Engineer: The site on this galectin-5-like protein from Veneridae is mostly beta strand, with greasy and aromatic side chains lying among charged ones. How does a helical minibinder of 80 residues cover such mixed chemistry?

The target is: MTAVHVPYPGESCCQGLCGQKFYDPSLPFRHRLGCLYPGKMIFISGIPSPSSSRFSINLKSVGGQSKSNAFHFDVRFDYGNCHNEIVRNANINGSWGQEEKSLSCPFPFRQNAFFEMIILVDKSSFKVAVNGEHILEFRHRFPIENIDKLVIKRDVRITMIRIQG

The starting binder is: MSLEEYLKIYGLPQEFEEIARDIRELMKEKGASEEFISRFRNIEDKAEELLSKGDYKKFSEAYQELLELIIEVLAELKKQ

Co-folded model of the target and the binder:
């Protein structure tokens, strides 16, 4: 098991979970997040497979009444009618909302190339940085206090995940 | 969080140091081959030099190297 927990400055414990770190986890990765709160960060590093069609990172609510995908972050190299796009959406109680595809900078992912990213939970939005650049925001469509699970799946190798407590 | 605070917290150098600490703890507790120790030192020296030069692109390569090192260390520790 590769989970190594060491408290960091500004990190807390919530619902019995402190900061968690995973090296080289298998996919699909499915793990409890603990509490989401403004200021919490999730760090993800990985390498999309050489022939990746797409991979996704998902912040979900699975423990409450309203099972939902609060933040679907779908990196599409060549999938459906998308080529080199990041499609963001939310699925609230089984219904997908409006897709968002805009970026603040050029598409940052490359097949077979290392990336490092941060998802910052901010008061009104998720802010995402990749390879040192802030690339997008996704305004909250779902109460963040009800988000409790991180799911990463499809054509990517994840080298490290760190979830602040 | 302000944009300025966000940028101060976001930092590959900080994450590098966290991983390096994990490696040191594992090597201290479980021991490590001279090959792993030498490779770790080389990665740290490279990273320090690249940061001093402001070469963040090559620093990201050193970060990847460090991640691969700790993954190999963990894989070695699983052998029984």

Analyst: It presents its first and third helices. Each step alters the best design so far, which we call the reference. All structures and binding outcomes here are computed, and none is confirmed by measurement.

Engineer: Start with E15K. The binder's Glu15 rests on target Phe43 and forms a salt bridge with target Arg162. Better or worse?

Analyst: Far worse, in the prediction. No reliable pose emerges, but lysine probably brings a repelling positive charge up to Arg162.

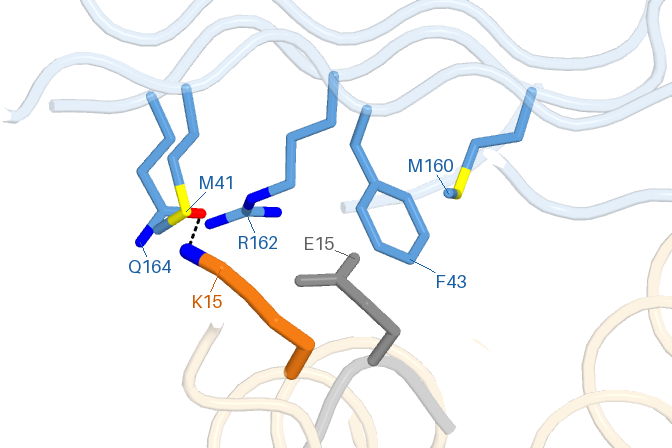
E15K near target Phe43, Met160 and Arg162, with the old side chain gray, the new one orange and target residues blue. Throughout, dashed lines are the polar contacts of just the one model drawn; some don't hold up in repeat predictions, and the text doesn't count them.

Engineer: Binder Ile70, in the third helix, lies against target Tyr23. Is I70S a gain or a loss?

Analyst: A predicted loss. The variant's placement is uncertain, though small, polar serine presumably covers the ring poorly.

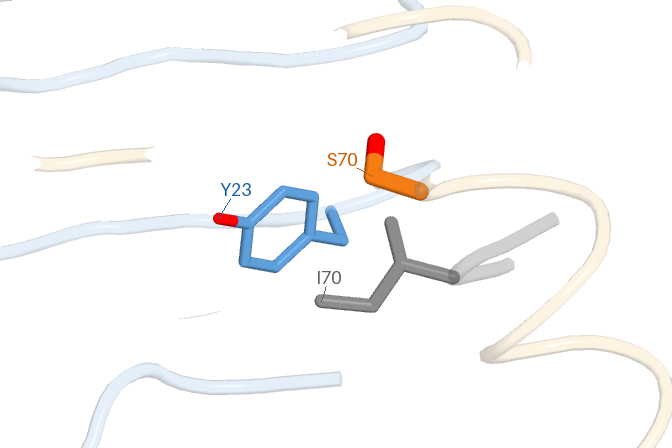
I70S beside target Tyr23.

Engineer: Is I70Q, at that same Tyr23 contact, an upgrade?

Analyst: No, it's a large computed downgrade, again without a dependable pose. Glutamine is longer than serine yet fares worse, suggesting that this spot needs nonpolar surface more than reach.

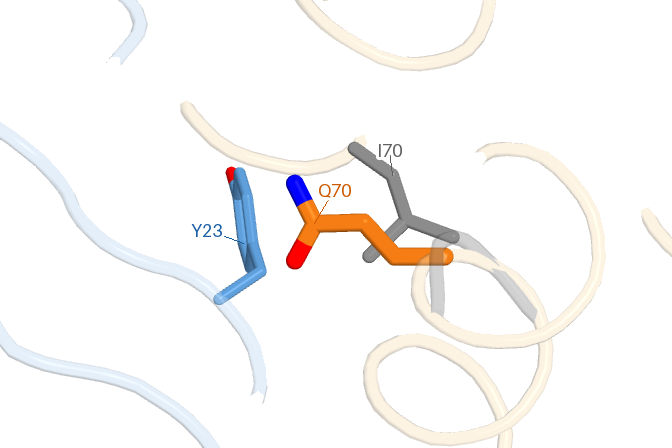
I70Q, laid onto the reference pose, beside target Tyr23.

Engineer: Binder Leu67 touches target Tyr23, Phe114 and Met160. Does L67W bind better or worse?

Analyst: Predicted binding drops sharply. The docking is unresolved, but the indole may be too bulky for the space leucine fills.

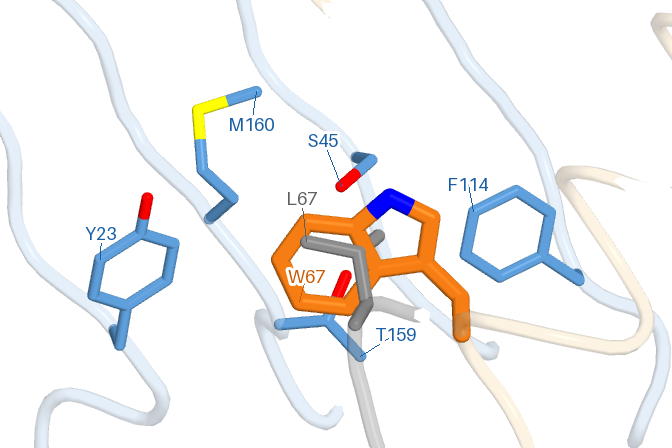
L67W among target Tyr23, Phe114 and Met160.

Engineer: In the first helix, binder Asp22 makes a salt bridge to target Lys21 and a hydrogen bond to target Tyr23. Would D22Y be a gain?

Analyst: A loss, as modelled, with no trustworthy arrangement to inspect. Tyrosine lacks the charge to pair with Lys21, which likely matters.

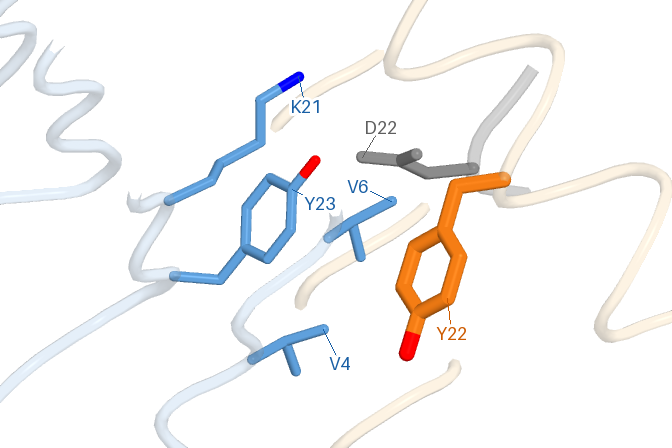
D22Y near target Lys21 and Tyr23.

Engineer: Binder Tyr6 has no consistent contact with the target. Is Y6A an upgrade?

Analyst: No, it's a predicted sideways move, so Tyr6 stays. The binder shifts: Ala6 meets target Met41, binder Leu3 reaches target Leu120 and Ala129, and binder Leu7 reaches target Gly132. Extra contacts evidently needn't add up to a benefit.

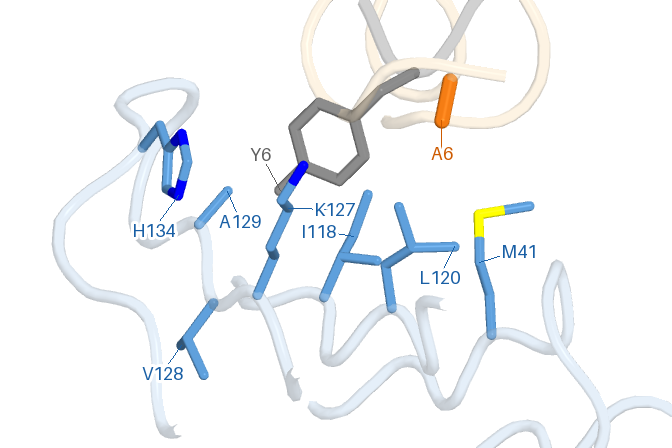
Y6A with target Met41, Leu120 and Ala129.

Engineer: Binder Lys78 only grazes target Met1 and Thr2. Is K78W better or worse?

Analyst: Worse, by the calculation. Tryptophan merely brushes Met1, so its large ring finds little to cover. Binder Leu74 picks up Met1, and binder Leu3 picks up target Leu120 and Ala129, so the contacts don't explain the drop.

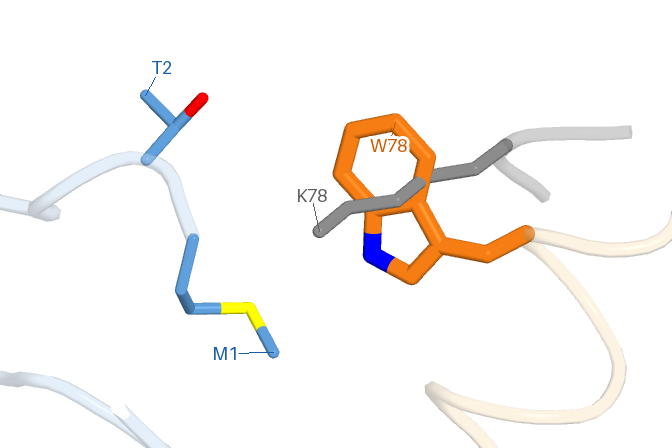
K78W near target Met1 and Thr2.

Engineer: Back to binder Leu67, amid target Tyr23, Phe114 and Met160. Is L67Y a gain or a loss?

Analyst: A heavy predicted loss, with no convincing pose. Together with tryptophan, it suggests that this hollow suits a compact aliphatic side chain better than a big ring.

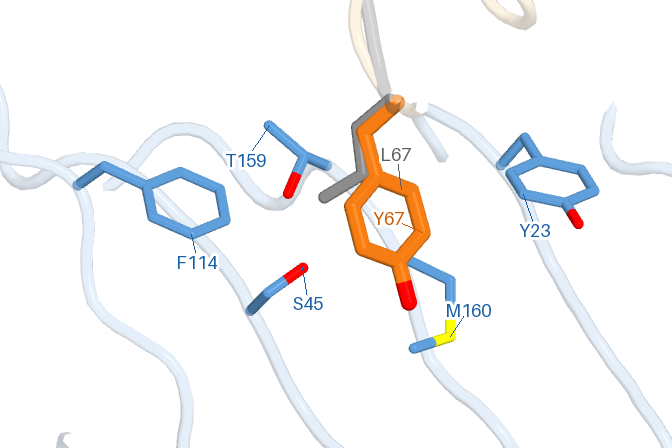
L67Y among target Tyr23, Phe114 and Met160.

Engineer: Is D22I an upgrade? It replaces the aspartate that engages target Lys21 and Tyr23.

Analyst: No, it's a steep downgrade in the prediction. The geometry is unsettled, but isoleucine can form neither a salt bridge nor a side-chain hydrogen bond. That may be why it fares even worse than tyrosine.

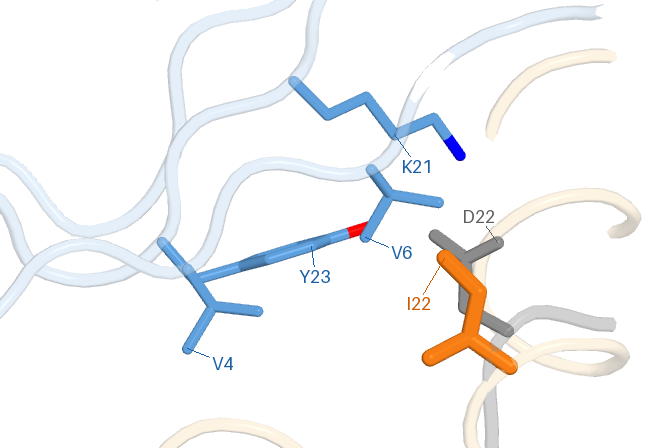
D22I near target Lys21 and Tyr23.

Engineer: Binder Leu12 leans on target Glu116. How does the L12E variant compare with the reference?

Analyst: It binds much worse, as computed. No firm pose results, and the likely trouble is one carboxylate pressed against another.

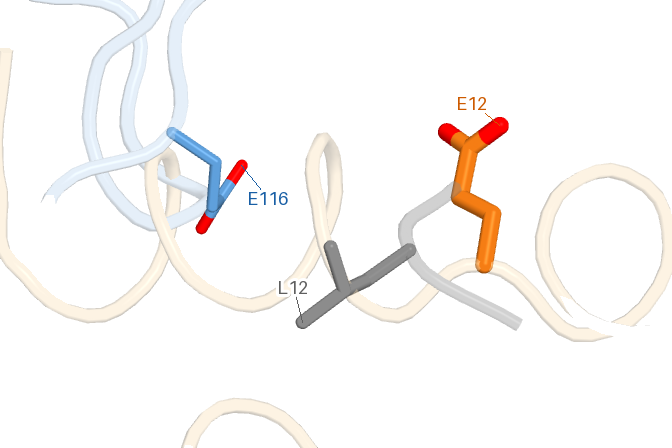
L12E, laid onto the reference pose, beside target Glu116.

Engineer: Now E15L, replacing the glutamate that touches target Phe43 and pairs with Arg162. Gain or loss?

Analyst: A large predicted gain, and it becomes the reference. Leu15 nestles against target Phe43, Met160 and Arg162, while its backbone hydrogen-bonds to target Tyr8. The pose shifts, bringing binder Leu3 to target Leu120 and binder Gln14 to Tyr8, and binder Glu18 gains a salt bridge with target Lys21. With lysine's result, this suggests a mostly greasy patch where burying hydrocarbon is worth more than the original ion pair.

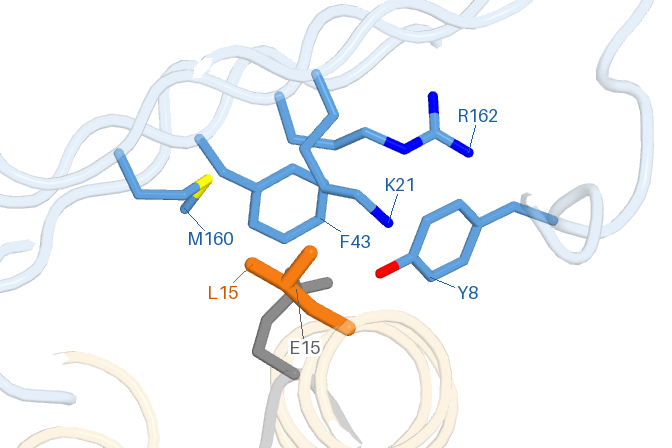
E15L with target Tyr8, Phe43, Met160 and Arg162.

Engineer: In that reference, binder Glu18 touches target Val6 and forms salt bridges with target Lys21 and Arg162. Is E18M an upgrade?

Analyst: No, it's a modelled downgrade. Met18 lies against Arg162, but both salt bridges go. The binder moves, its Tyr6 and Tyr10 finding target Leu120 and Met41 while its Gln14 leaves Tyr8. The new packing apparently can't repay the lost charge pairing.

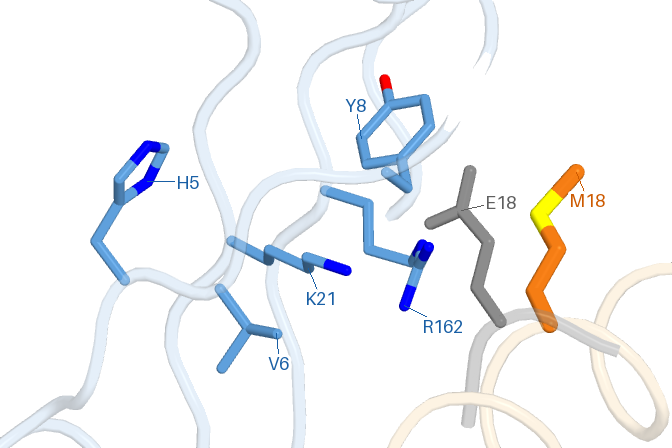
E18M near target Val6, Lys21 and Arg162.

Engineer: Take D22S and L74Q together. Binder Asp22 still engages target Lys21 and Tyr23, and binder Leu74 also rests on Tyr23. Better or worse?

Analyst: Far worse is the prediction, and the complex has no well-defined arrangement. Losing the acid and making Leu74 polar could both hurt, but this step can't separate them.

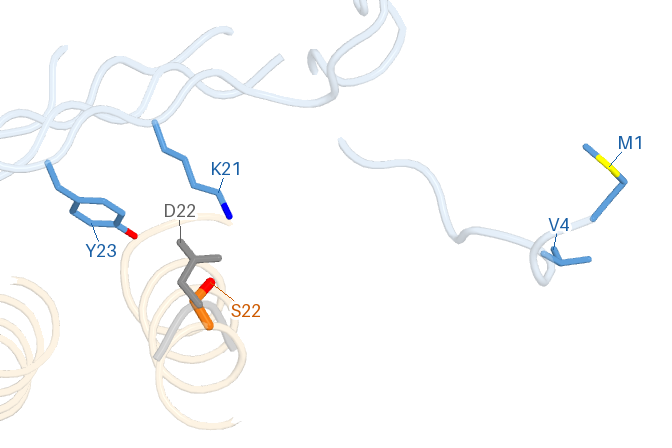
D22S near target Lys21 and Tyr23.

Engineer: Binder Leu3, early in the first helix, now touches target Leu120 and Lys127. Would L3F be a gain or a loss?

Analyst: A computed gain, and it joins E15L in the reference. Phe3 keeps those partners and extends to target Val128, Ala129 and His134. Elsewhere, binder Leu74 gains target Val4, while binder Gln14 loses Tyr8. This patch seems broad enough for a flat ring to cover more than leucine can.

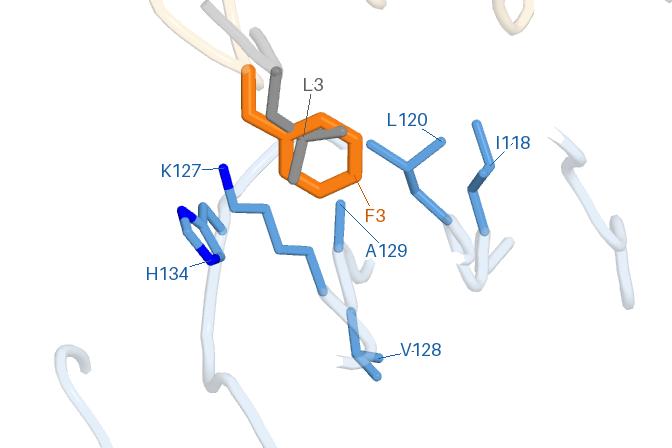
L3F with target Leu120, Lys127, Val128, Ala129 and His134.

Engineer: Are A32V and S60L together an upgrade? Binder Ala32 sits in a loop with no lasting target contact, and binder Ser60, in the third helix, just skims target Glu116.

Analyst: Yes, they're a predicted upgrade, and both are kept. Val32 still has no regular partner on the target, whereas Leu60 settles against target Asn131. Binder Tyr56 gains target Gly132, and binder Glu18 no longer sits close to the like charge of target Glu11. Added packing by Leu60 is a plausible reason, but neither change appears alone, so the credit stays with the pair.

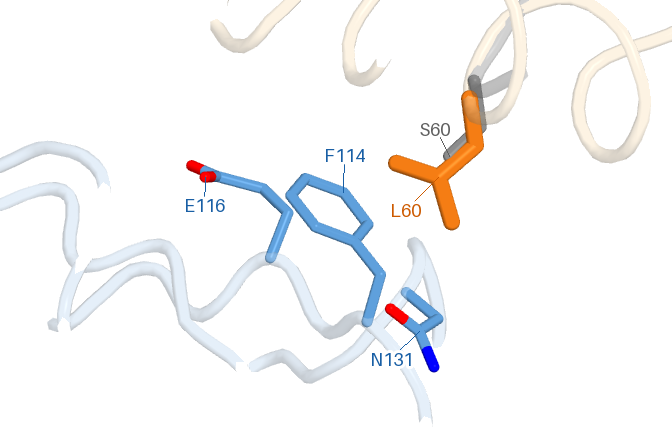
S60L near target Glu116 and Asn131.

Engineer: Which design comes out best overall?

Analyst: The one carrying L3F, E15L, A32V and S60L. It is predicted to bind far better than the start, and its modelled interface is well defined.

Its sequence is: MSFEEYLKIYGLPQLFEEIARDIRELMKEKGVSEEFISRFRNIEDKAEELLSKGDYKKFLEAYQELLELIIEVLAELKKQ

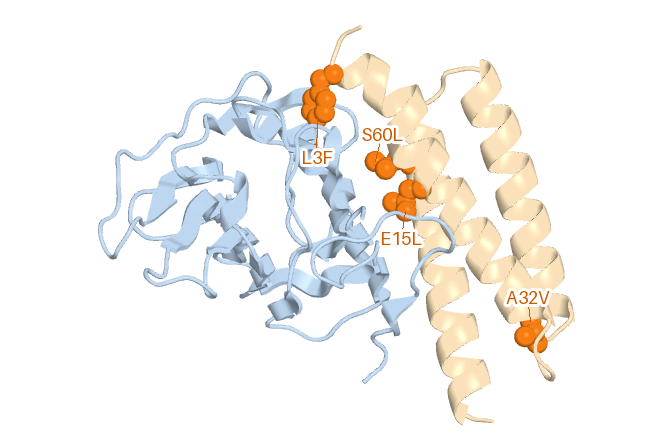
The whole final complex, with the target pale blue, the binder pale orange and side chains that differ from the start as orange spheres.

Engineer: So what does this target want from a binder?

Analyst: The predictions favor a nonpolar center. Binder Leu15 covers target Phe43 and Met160, and binder Leu67 fits among target Tyr23, Phe114 and Met160. Binder Ile70 lies on Tyr23, as do Ile19 and Leu74, though no step isolates what those two contribute. Farther out, the predictions favor phenylalanine at binder position 3, over target Leu120 and Ala129, and accept leucine at 60 alongside valine at 32.

They also favor acids at binder positions 18 and 22, with Glu18 pairing with target Lys21 and Arg162, and Asp22 engaging Lys21 and Tyr23. They argue against removing those acids, or placing lysine at 15, glutamate at 12, polar side chains at 70, large rings at 67 or tryptophan at 78. A salt bridge is worth trading for packing at 15, apparently because a greasy patch lies beneath it, but at 18 and 22 the predictions favor keeping the charge.